# Side-chain replacements in a minibinder against a DUF3630 protein

The target was a DUF3630 domain-containing protein from Idiomarinaceae, possibly a single domain of it.

Target sequence: MADTTIVLNHLPNDEAELDDWASEIVNAIGASVRETEVAADQYCWRLSINHQHWLLNYSAICESAWLQPLESSPAEVVEKLRCKGYLG

Starting minibinder: SKRKLKLEEALNIFLKNKNGVLLASVALAYIDEDDPDDEPYYGNLNVVKKKGEIYIYYLFNYGAIPKLSKEDGEKILKMSKEEIKKFLENQ

The predicted pose of the binder on its target:
């Protein structure tokens, strides 16, 4: 695993569906949301997965979504995302 | 904030689509030096290009990283992960 950041191939249809989109990702990887923040059109959710911390990111103007592990190997999370079709 | 936050070792750097809108995303961890037994804080710094200009967005930045200039954002795009860590620690 050379790259620790995970680019997601599914984006919210618009900002009105952002919470549902985030919940789908969170449920797919078995995470809990610990805090959220928005800065302009940049959205971030800090997640906890098996005592490990991650950031879920969405940028509306960049039309991009990605996950960033903070403390450990992403292998299990990558496999869950792959099985659900979130990786391209 | 009056509390000091210090950059922690958990640094994750993502460089994507340098010809596009999102140029870099840097994930950071901080500790509160006044309460070292507290859990780390985690944050994000995004370098974005809009209409030919560089913008830097901060999420969960509890005062640990001072606001960077546009020039600093451009420098980050050319740095290695270790260089970015040292650069941010010296701000």
């Amino acid at each position: 695993m050379a790259d620790t950041t995970i680019v997601l191939n599914h984006l919210p249809n618009d900002e009105a569906e952002l919470d549902d989109w985030a919940s789908e990702i969170v449920n797919a990887i078995g995470a809990s949301v610990r805090e959220t923040e928005v800065a302009a059109d940049q959205y971030c959710w800090r997640l906890s997965i098996n005592h490990q911390h991650w950031l879920l990111n969405y940028s509306a103007i960049c039309e991009s979504a990605w996950l960033q592990p903070l403390e450990s190997s992403p292998a299990e999370v990558v496999e869950k995302l792959r099985c659900k079709g979130y990786l391209g | 904030s009056k509390r000091k936050l210090k950059l922690e070792e958990a640094l994750n750097i993502f460089l994507k689509n340098k010809n596009g809108v999102l140029l870099a995303s840097v994930a950071l961890a901080y500790i509160d030096e006044d309460d070292p037994d507290d859990e780390p804080y985690y944050g994000n710094l995004n370098v974005v290009k809009k209409k030919g200009e560089i913008y830097i967005y901060y999420l969960f930045n509890y005062g640990a990283i001072p606001k960077l200039s546009k020039e600093d954002g451009e420098k980050i795009l050319k740095m290695s992960k270790e260089e970015i860590k040292k650069f941010l620690e010296n701000q």

Every structure and binding effect described here was predicted by computation rather than measured.

## 1. N44Y and L59I

Together, N44Y and L59I were predicted to impair binding relative to the starting design, the first baseline. In binder strand 3, Asn44 had touched target Leu55 and hydrogen-bonded to Asn57, while Leu59 in strand 4 had covered target Glu37 to Ala39 and Gln42 to Cys44. The variant could not be placed reliably. Tyrosine's bulk or isoleucine's branching near the backbone may have spoiled the fit.

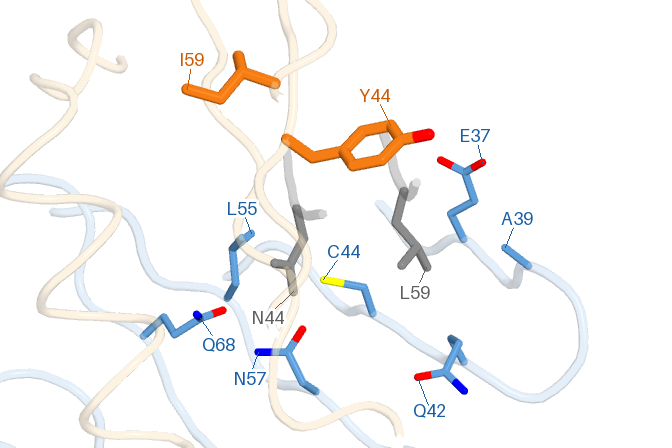
N44Y and L59I laid onto the earlier pose near target Glu37, Gln42, Leu55 and Asn57, with old side chains gray, new ones orange and target residues blue. Each close-up shows one of several predicted models, with close polar atoms joined by dashes; the text counts only contacts that most of the models share.

## 2. A27L

A27L scored below the baseline. Binder Ala27, in strand 2, had rested against target Gln68, and with leucine no dependable complex emerged. A spot that accommodated a methyl group may have lacked room for more.

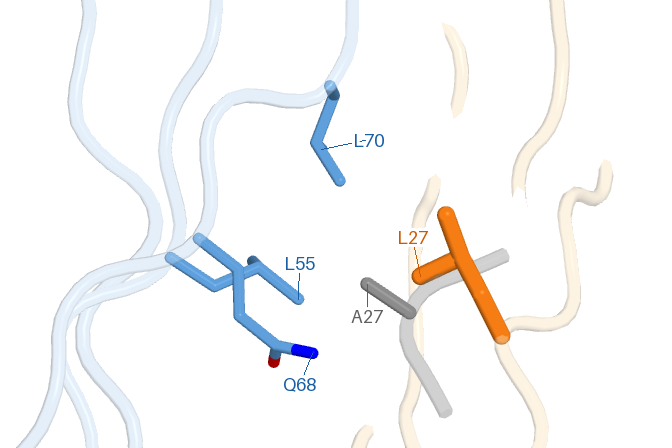
A27L beside target Leu55, Gln68 and Leu70.

## 3. F14L

The F14L variant was expected to be a weaker binder. Phe14, in binder strand 1, had lain against target Val7 and Trp66, whereas the variant's placement was uncertain. Leucine is also hydrophobic, but it lacks the broad, flat face that probably suited the tryptophan.

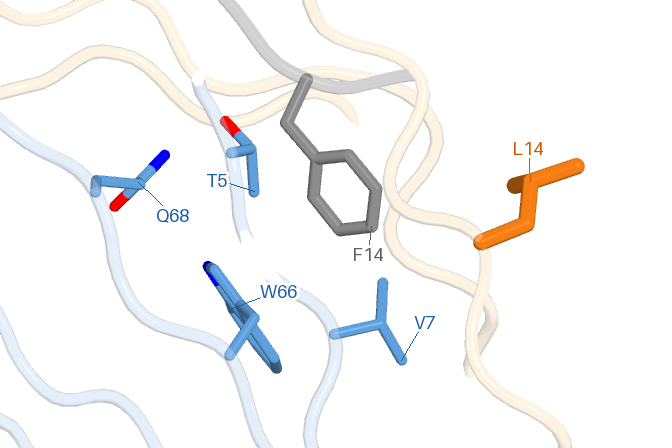
F14L laid onto the earlier pose near target Val7 and Trp66.

## 4. K16L and K50H

K16L with K50H was predicted to improve binding greatly, and this variant became the baseline. In binder strand 1, Lys16 had lacked a stable partner, and Leu16 only grazed target Cys62 and Ser64. In strand 3, His50 leaned on target Ile61, as Lys50 had.

The larger change was a shift of the whole binder. Its Leu22 left target Cys62 and Trp66, while its Leu11 reached target Leu70 and its Asn12 packed against and hydrogen-bonded to target Gln68. The benefit may have come from this repositioning, but neither replacement could be credited alone.

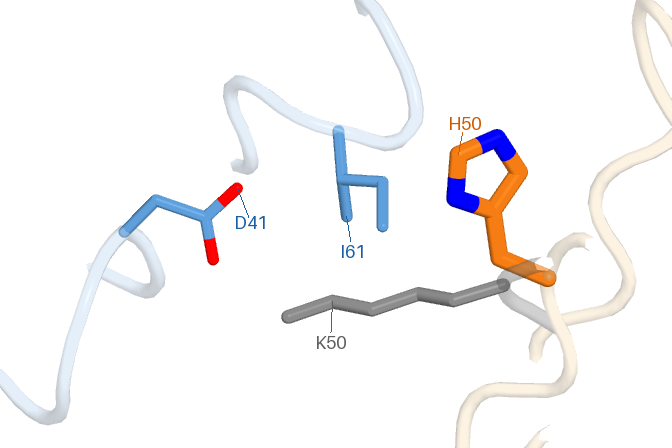
K50H beside target Asp41 and Ile61.

## 5. V26Q and H50Y

The combination of V26Q and H50Y was computed to be strongly unfavorable. Binder Val26, in strand 2, had only brushed target Gln68, and binder His50 had touched target Ile61. No reliable arrangement was found for the variant. Losing a strand-favoring valine or enlarging the ring at position 50 could have been responsible.

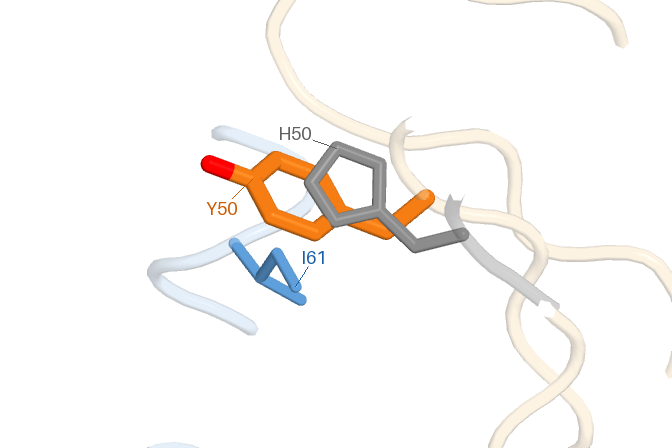
H50Y next to target Ile61.

## 6. F14M and F60Y

With F14M and F60Y, the design scored far below the baseline. Binder Phe14 had covered target Thr5, Val7 and Trp66, but Met14 found no lasting partner. Phe60, in a binder loop, had lain across target Glu35, Thr36, Glu37 and Cys44 and made a backbone hydrogen bond to Glu37; Tyr60 merely skimmed Glu37.

The binder moved, gaining contacts that included a salt bridge from its Glu39 to target Arg34. These apparently could not make up for weakening both aromatic sites.

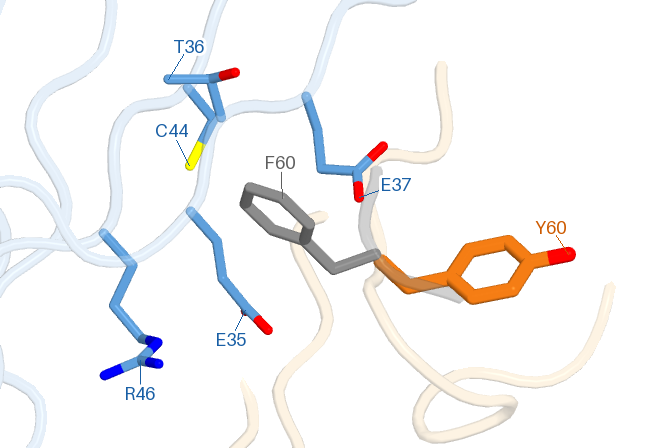
F60Y near target Glu35, Thr36, Glu37 and Cys44.

## 7. V48I

V48I was predicted to improve binding and was carried forward in the new baseline. Val48, in binder strand 3, had touched target Ile61, and Ile48 reached Cys62 as well. Isoleucine keeps valine's strand-friendly branching and adds one carbon, which probably filled this nonpolar patch more fully.

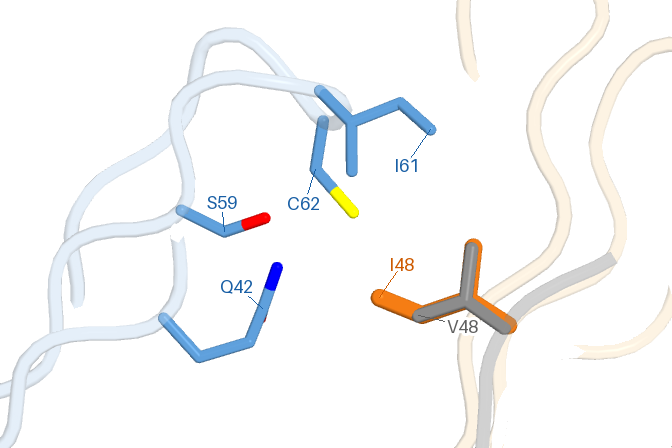
V48I against target Ile61 and Cys62.

## 8. Y42E

Y42E was expected to give a much weaker binder. Tyr42, in binder strand 3, had packed against target Arg46, His53 and Leu70 and hydrogen-bonded to Glu71. The variant had no well-defined position on the target. Glutamate might seem a partner for Arg46, but it removed the ring and would have brought negative charge near Glu71.

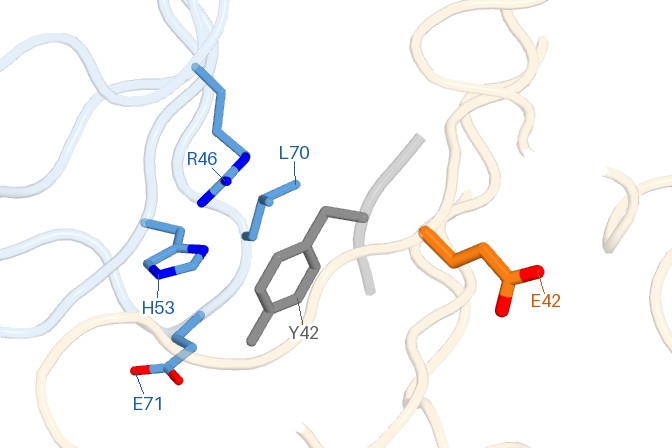
Y42E among target Arg46, His53, Leu70 and Glu71.

## 9. L59M

The L59M variant scored about level with the baseline and was not kept. Binder Met59 retained leucine's contacts with target Glu37, Ala39, Gln42 and Cys44 but lost Val38 and Tyr43. Meanwhile, binder Asn44 gained target Cys44, and binder Ile48 gained target Gln42. A flexible hydrophobic chain of similar size seemed an adequate substitute.

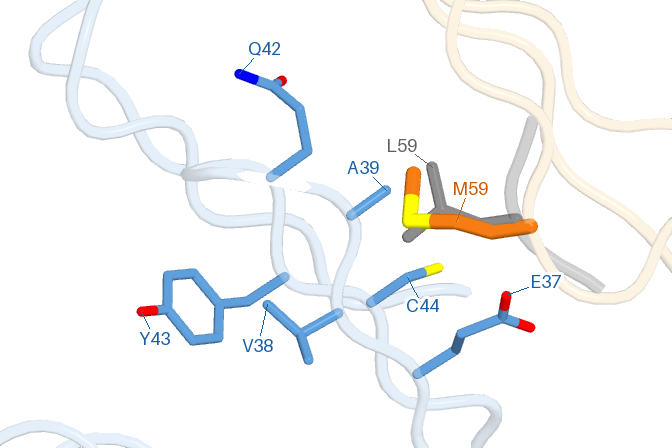
L59M near target Glu37, Ala39, Gln42 and Cys44.

## 10. L11K and F60H

Pairing L11K with F60H was predicted to impair binding severely. In binder strand 1, Lys11 lost the hold that leucine had on target Leu70. Binder His60 kept only a faint touch on target Glu37 from phenylalanine's wide footprint. The binder shifted toward target Ile61 and Glu63, and its Asn12 lost hydrogen bonds to target Thr5 and Gln68. Both replacements made a hydrophobic contact more polar, so either could have contributed.

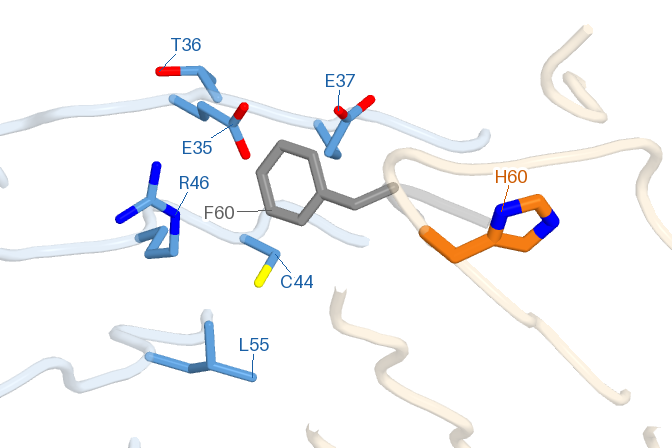
F60H near target Glu35, Thr36, Glu37 and Cys44.

## 11. F14P

F14P was computed to be highly unfavorable. Binder Pro14 kept none of phenylalanine's contacts with target Thr5, Val7 and Trp66. The complex rearranged, bringing binder Leu15 and Leu16 onto target Ala40 and Ile61, respectively, while binder Leu11 and Asn12 lost their partners. Besides removing the aromatic ring, proline lacks a backbone NH and may have distorted strand 1.

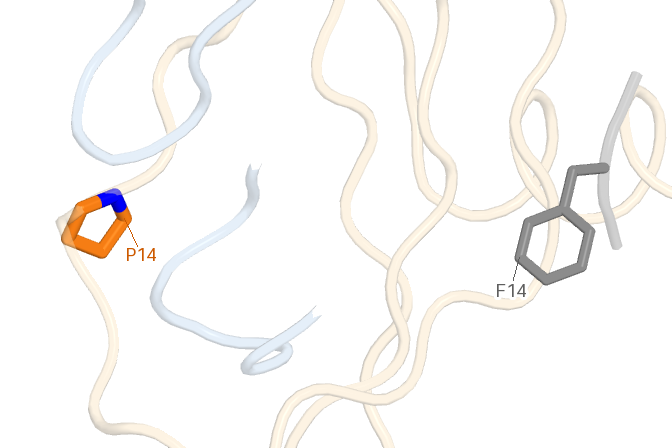
F14P, with the old binder laid onto the new pose and no target residue close enough to be drawn.

## 12. V21E

V21E scored below the baseline. Val21, in binder strand 2, had rested on target Cys62, whereas Glu21 made no persistent contact. A carboxylate prefers water, and it was probably a poor match for this nonpolar spot on an acidic target.

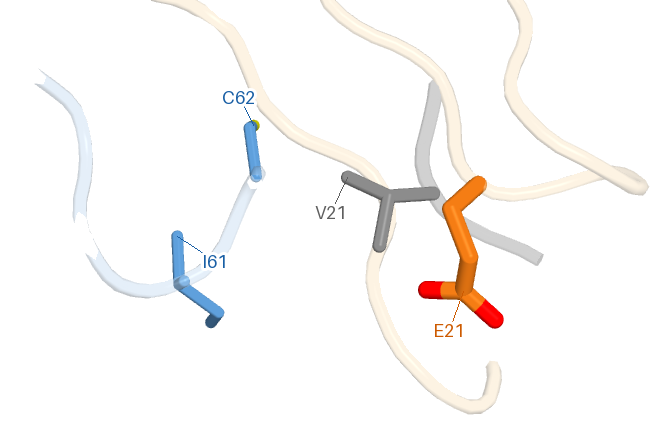
V21E near target Ile61 and Cys62.

## 13. F60R

The F60R variant was expected to be a far weaker binder, and it could not be docked with confidence. Binder Phe60 had lain against target Glu35 and Glu37, which might suggest a place for positive charge. The result instead implied that the ring's packing against their nonpolar parts, and against target Thr36 and Cys44, mattered more.

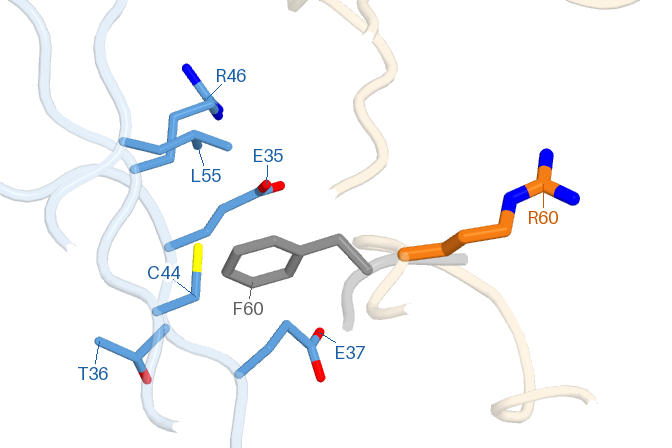
F60R near target Glu35, Glu37, Cys44 and Arg46.

## 14. Y42R

Y42R was predicted to impair binding. Binder Arg42 preserved tyrosine's packing against target Arg46, His53 and Leu70 and turned the hydrogen bond with Glu71 into a salt bridge. Binder Phe60 also gained contact with target Arg46. The contacts did not explain the decline, although arginine's flexibility or repulsion from Arg46 may have been costly.

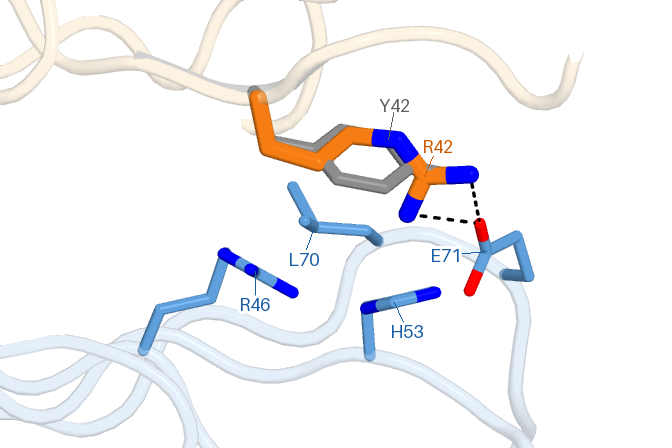
Y42R among target Arg46, His53, Leu70 and Glu71.

## 15. F60Y

On its own, F60Y scored far below the baseline. Where binder Phe60 had sat on target Glu35 to Glu37 and Cys44, tyrosine yielded no trustworthy complex. A single added hydroxyl was therefore enough for a large predicted loss, perhaps because it lacked room or a hydrogen-bonding partner.

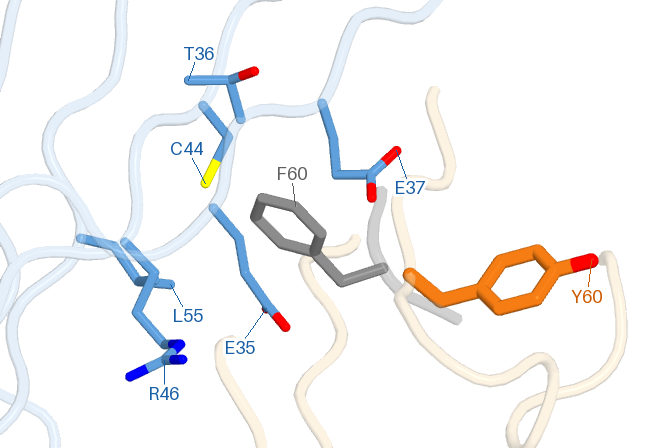
F60Y near target Glu35, Glu37, Cys44 and Leu55.

## 16. N44Q

N44Q was computed to be roughly neutral, and the baseline stayed unchanged. Binder Gln44 kept asparagine's contact with target Leu55 and its hydrogen bond to Asn57, and the longer amide also bonded to Gln68. Binder Leu59, however, lost target Cys44, which may have offset the gain.

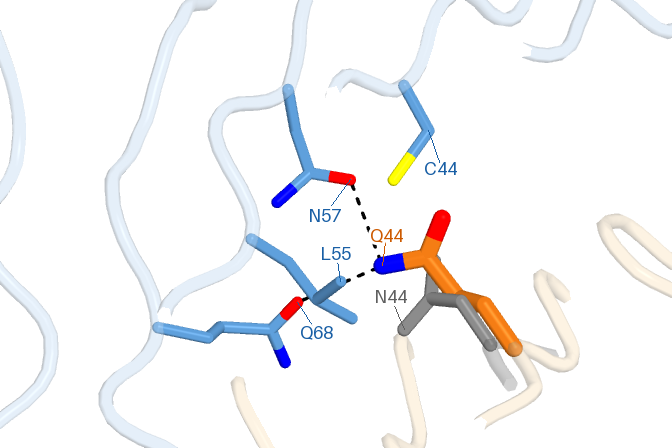
N44Q near target Leu55, Asn57 and Gln68.

## 17. L59Q

L59Q was predicted to impair binding sharply. Binder Gln59 hydrogen-bonded to the backbone of target Gln42 and still touched Cys44, but gave up the rest of leucine's packing. Binder Asn12 also lost its bond to target Gln68, and binder Ile48 left target Ile61. Since methionine had been tolerated, the likely problem was polarity at a site that needed hydrophobic coverage.

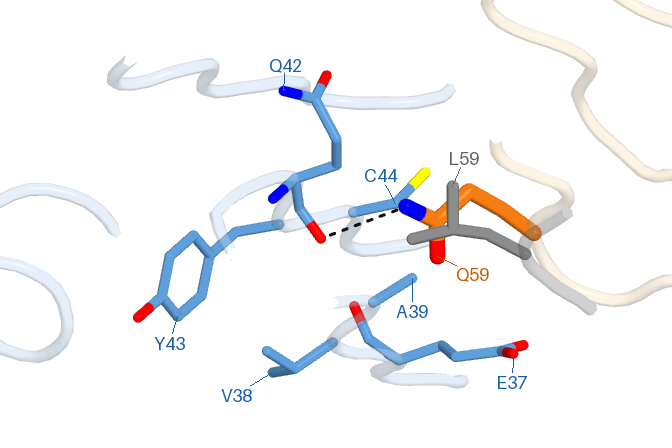
L59Q near target Glu37, Gln42 and Cys44.

## 18. N19Y and I48Q

The variant carrying N19Y and I48Q was expected to be a weaker binder. In a binder loop, Tyr19 settled against target Glu63, which asparagine had hardly reached. Binder Gln48 traded isoleucine's packing on target Ile61 and Cys62 for a hydrogen bond to Gln42, although binder Val21 and Leu16 picked up contacts with that patch. The loss of Ile48 was a plausible cause, but the replacements were not tested separately.

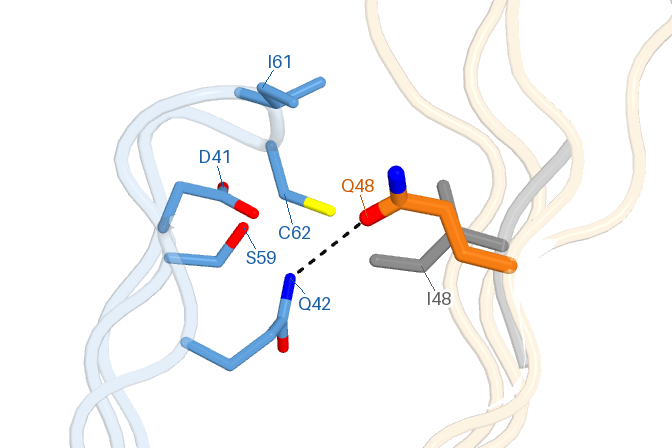
I48Q near target Gln42, Ile61 and Cys62.

## 19. F60I

F60I was computed to be very unfavorable. In place of binder Phe60's seat on target Glu35 to Glu37 and Cys44, no credible binding arrangement appeared. Hydrophobicity alone seemed insufficient, as a short, branched chain could hardly reproduce the ring's shape.

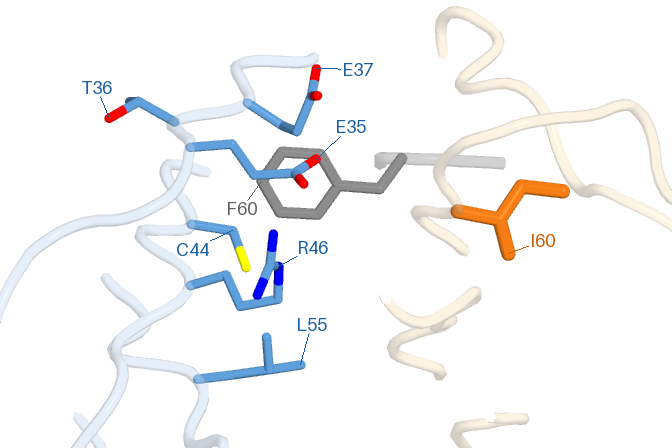
F60I near target Glu35, Thr36, Glu37 and Cys44.

## What the target favored

The best design was variant 7, which combined K16L, K50H and V48I and was predicted to bind far more strongly than the starting design, with a confidently modelled interface.

Final sequence: SKRKLKLEEALNIFLLNKNGVLLASVALAYIDEDDPDDEPYYGNLNVIKHKGEIYIYYLFNYGAIPKLSKEDGEKILKMSKEEIKKFLENQ

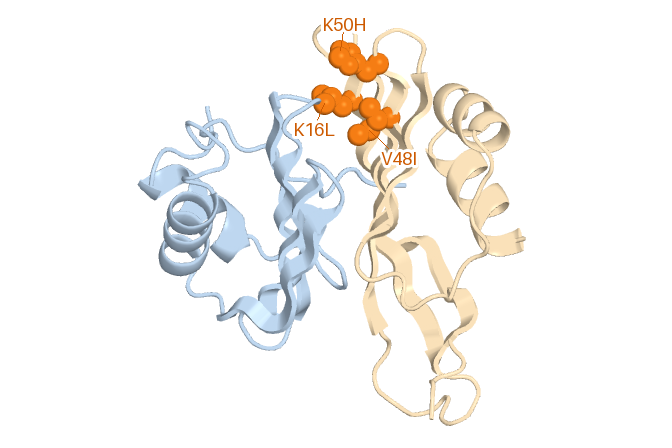
The final complex, with the target pale blue, the binder pale orange and the side chains that differ from the start as orange spheres.

The predictions favored aromatic rings at three binder positions: Phe60 on target Glu35 to Glu37 and Cys44, Phe14 on target Val7 and Trp66, and Tyr42 among target Arg46, His53, Leu70 and Glu71. Every variant that altered one of these scored lower, even with a chemically close substitute.

Elsewhere they favored well-sized nonpolar side chains on the binder: leucine or methionine at 59, isoleucine at 48 against target Ile61 and Cys62, valine at 21 against target Cys62, and alanine rather than leucine at 27. Binder position 44 accepted either amide as a partner for target Asn57. Leu16 and His50 were supported only as a pair, in a pose that brought binder Leu11 and Asn12 onto target Leu70 and Gln68.

The changes to avoid, by these predictions, were proline at binder position 14, charge at 21, 42 or 60, and polar groups in place of hydrophobic packing. A new hydrogen bond or salt bridge was not enough to improve predicted binding when it came at the cost of a well-fitted side chain.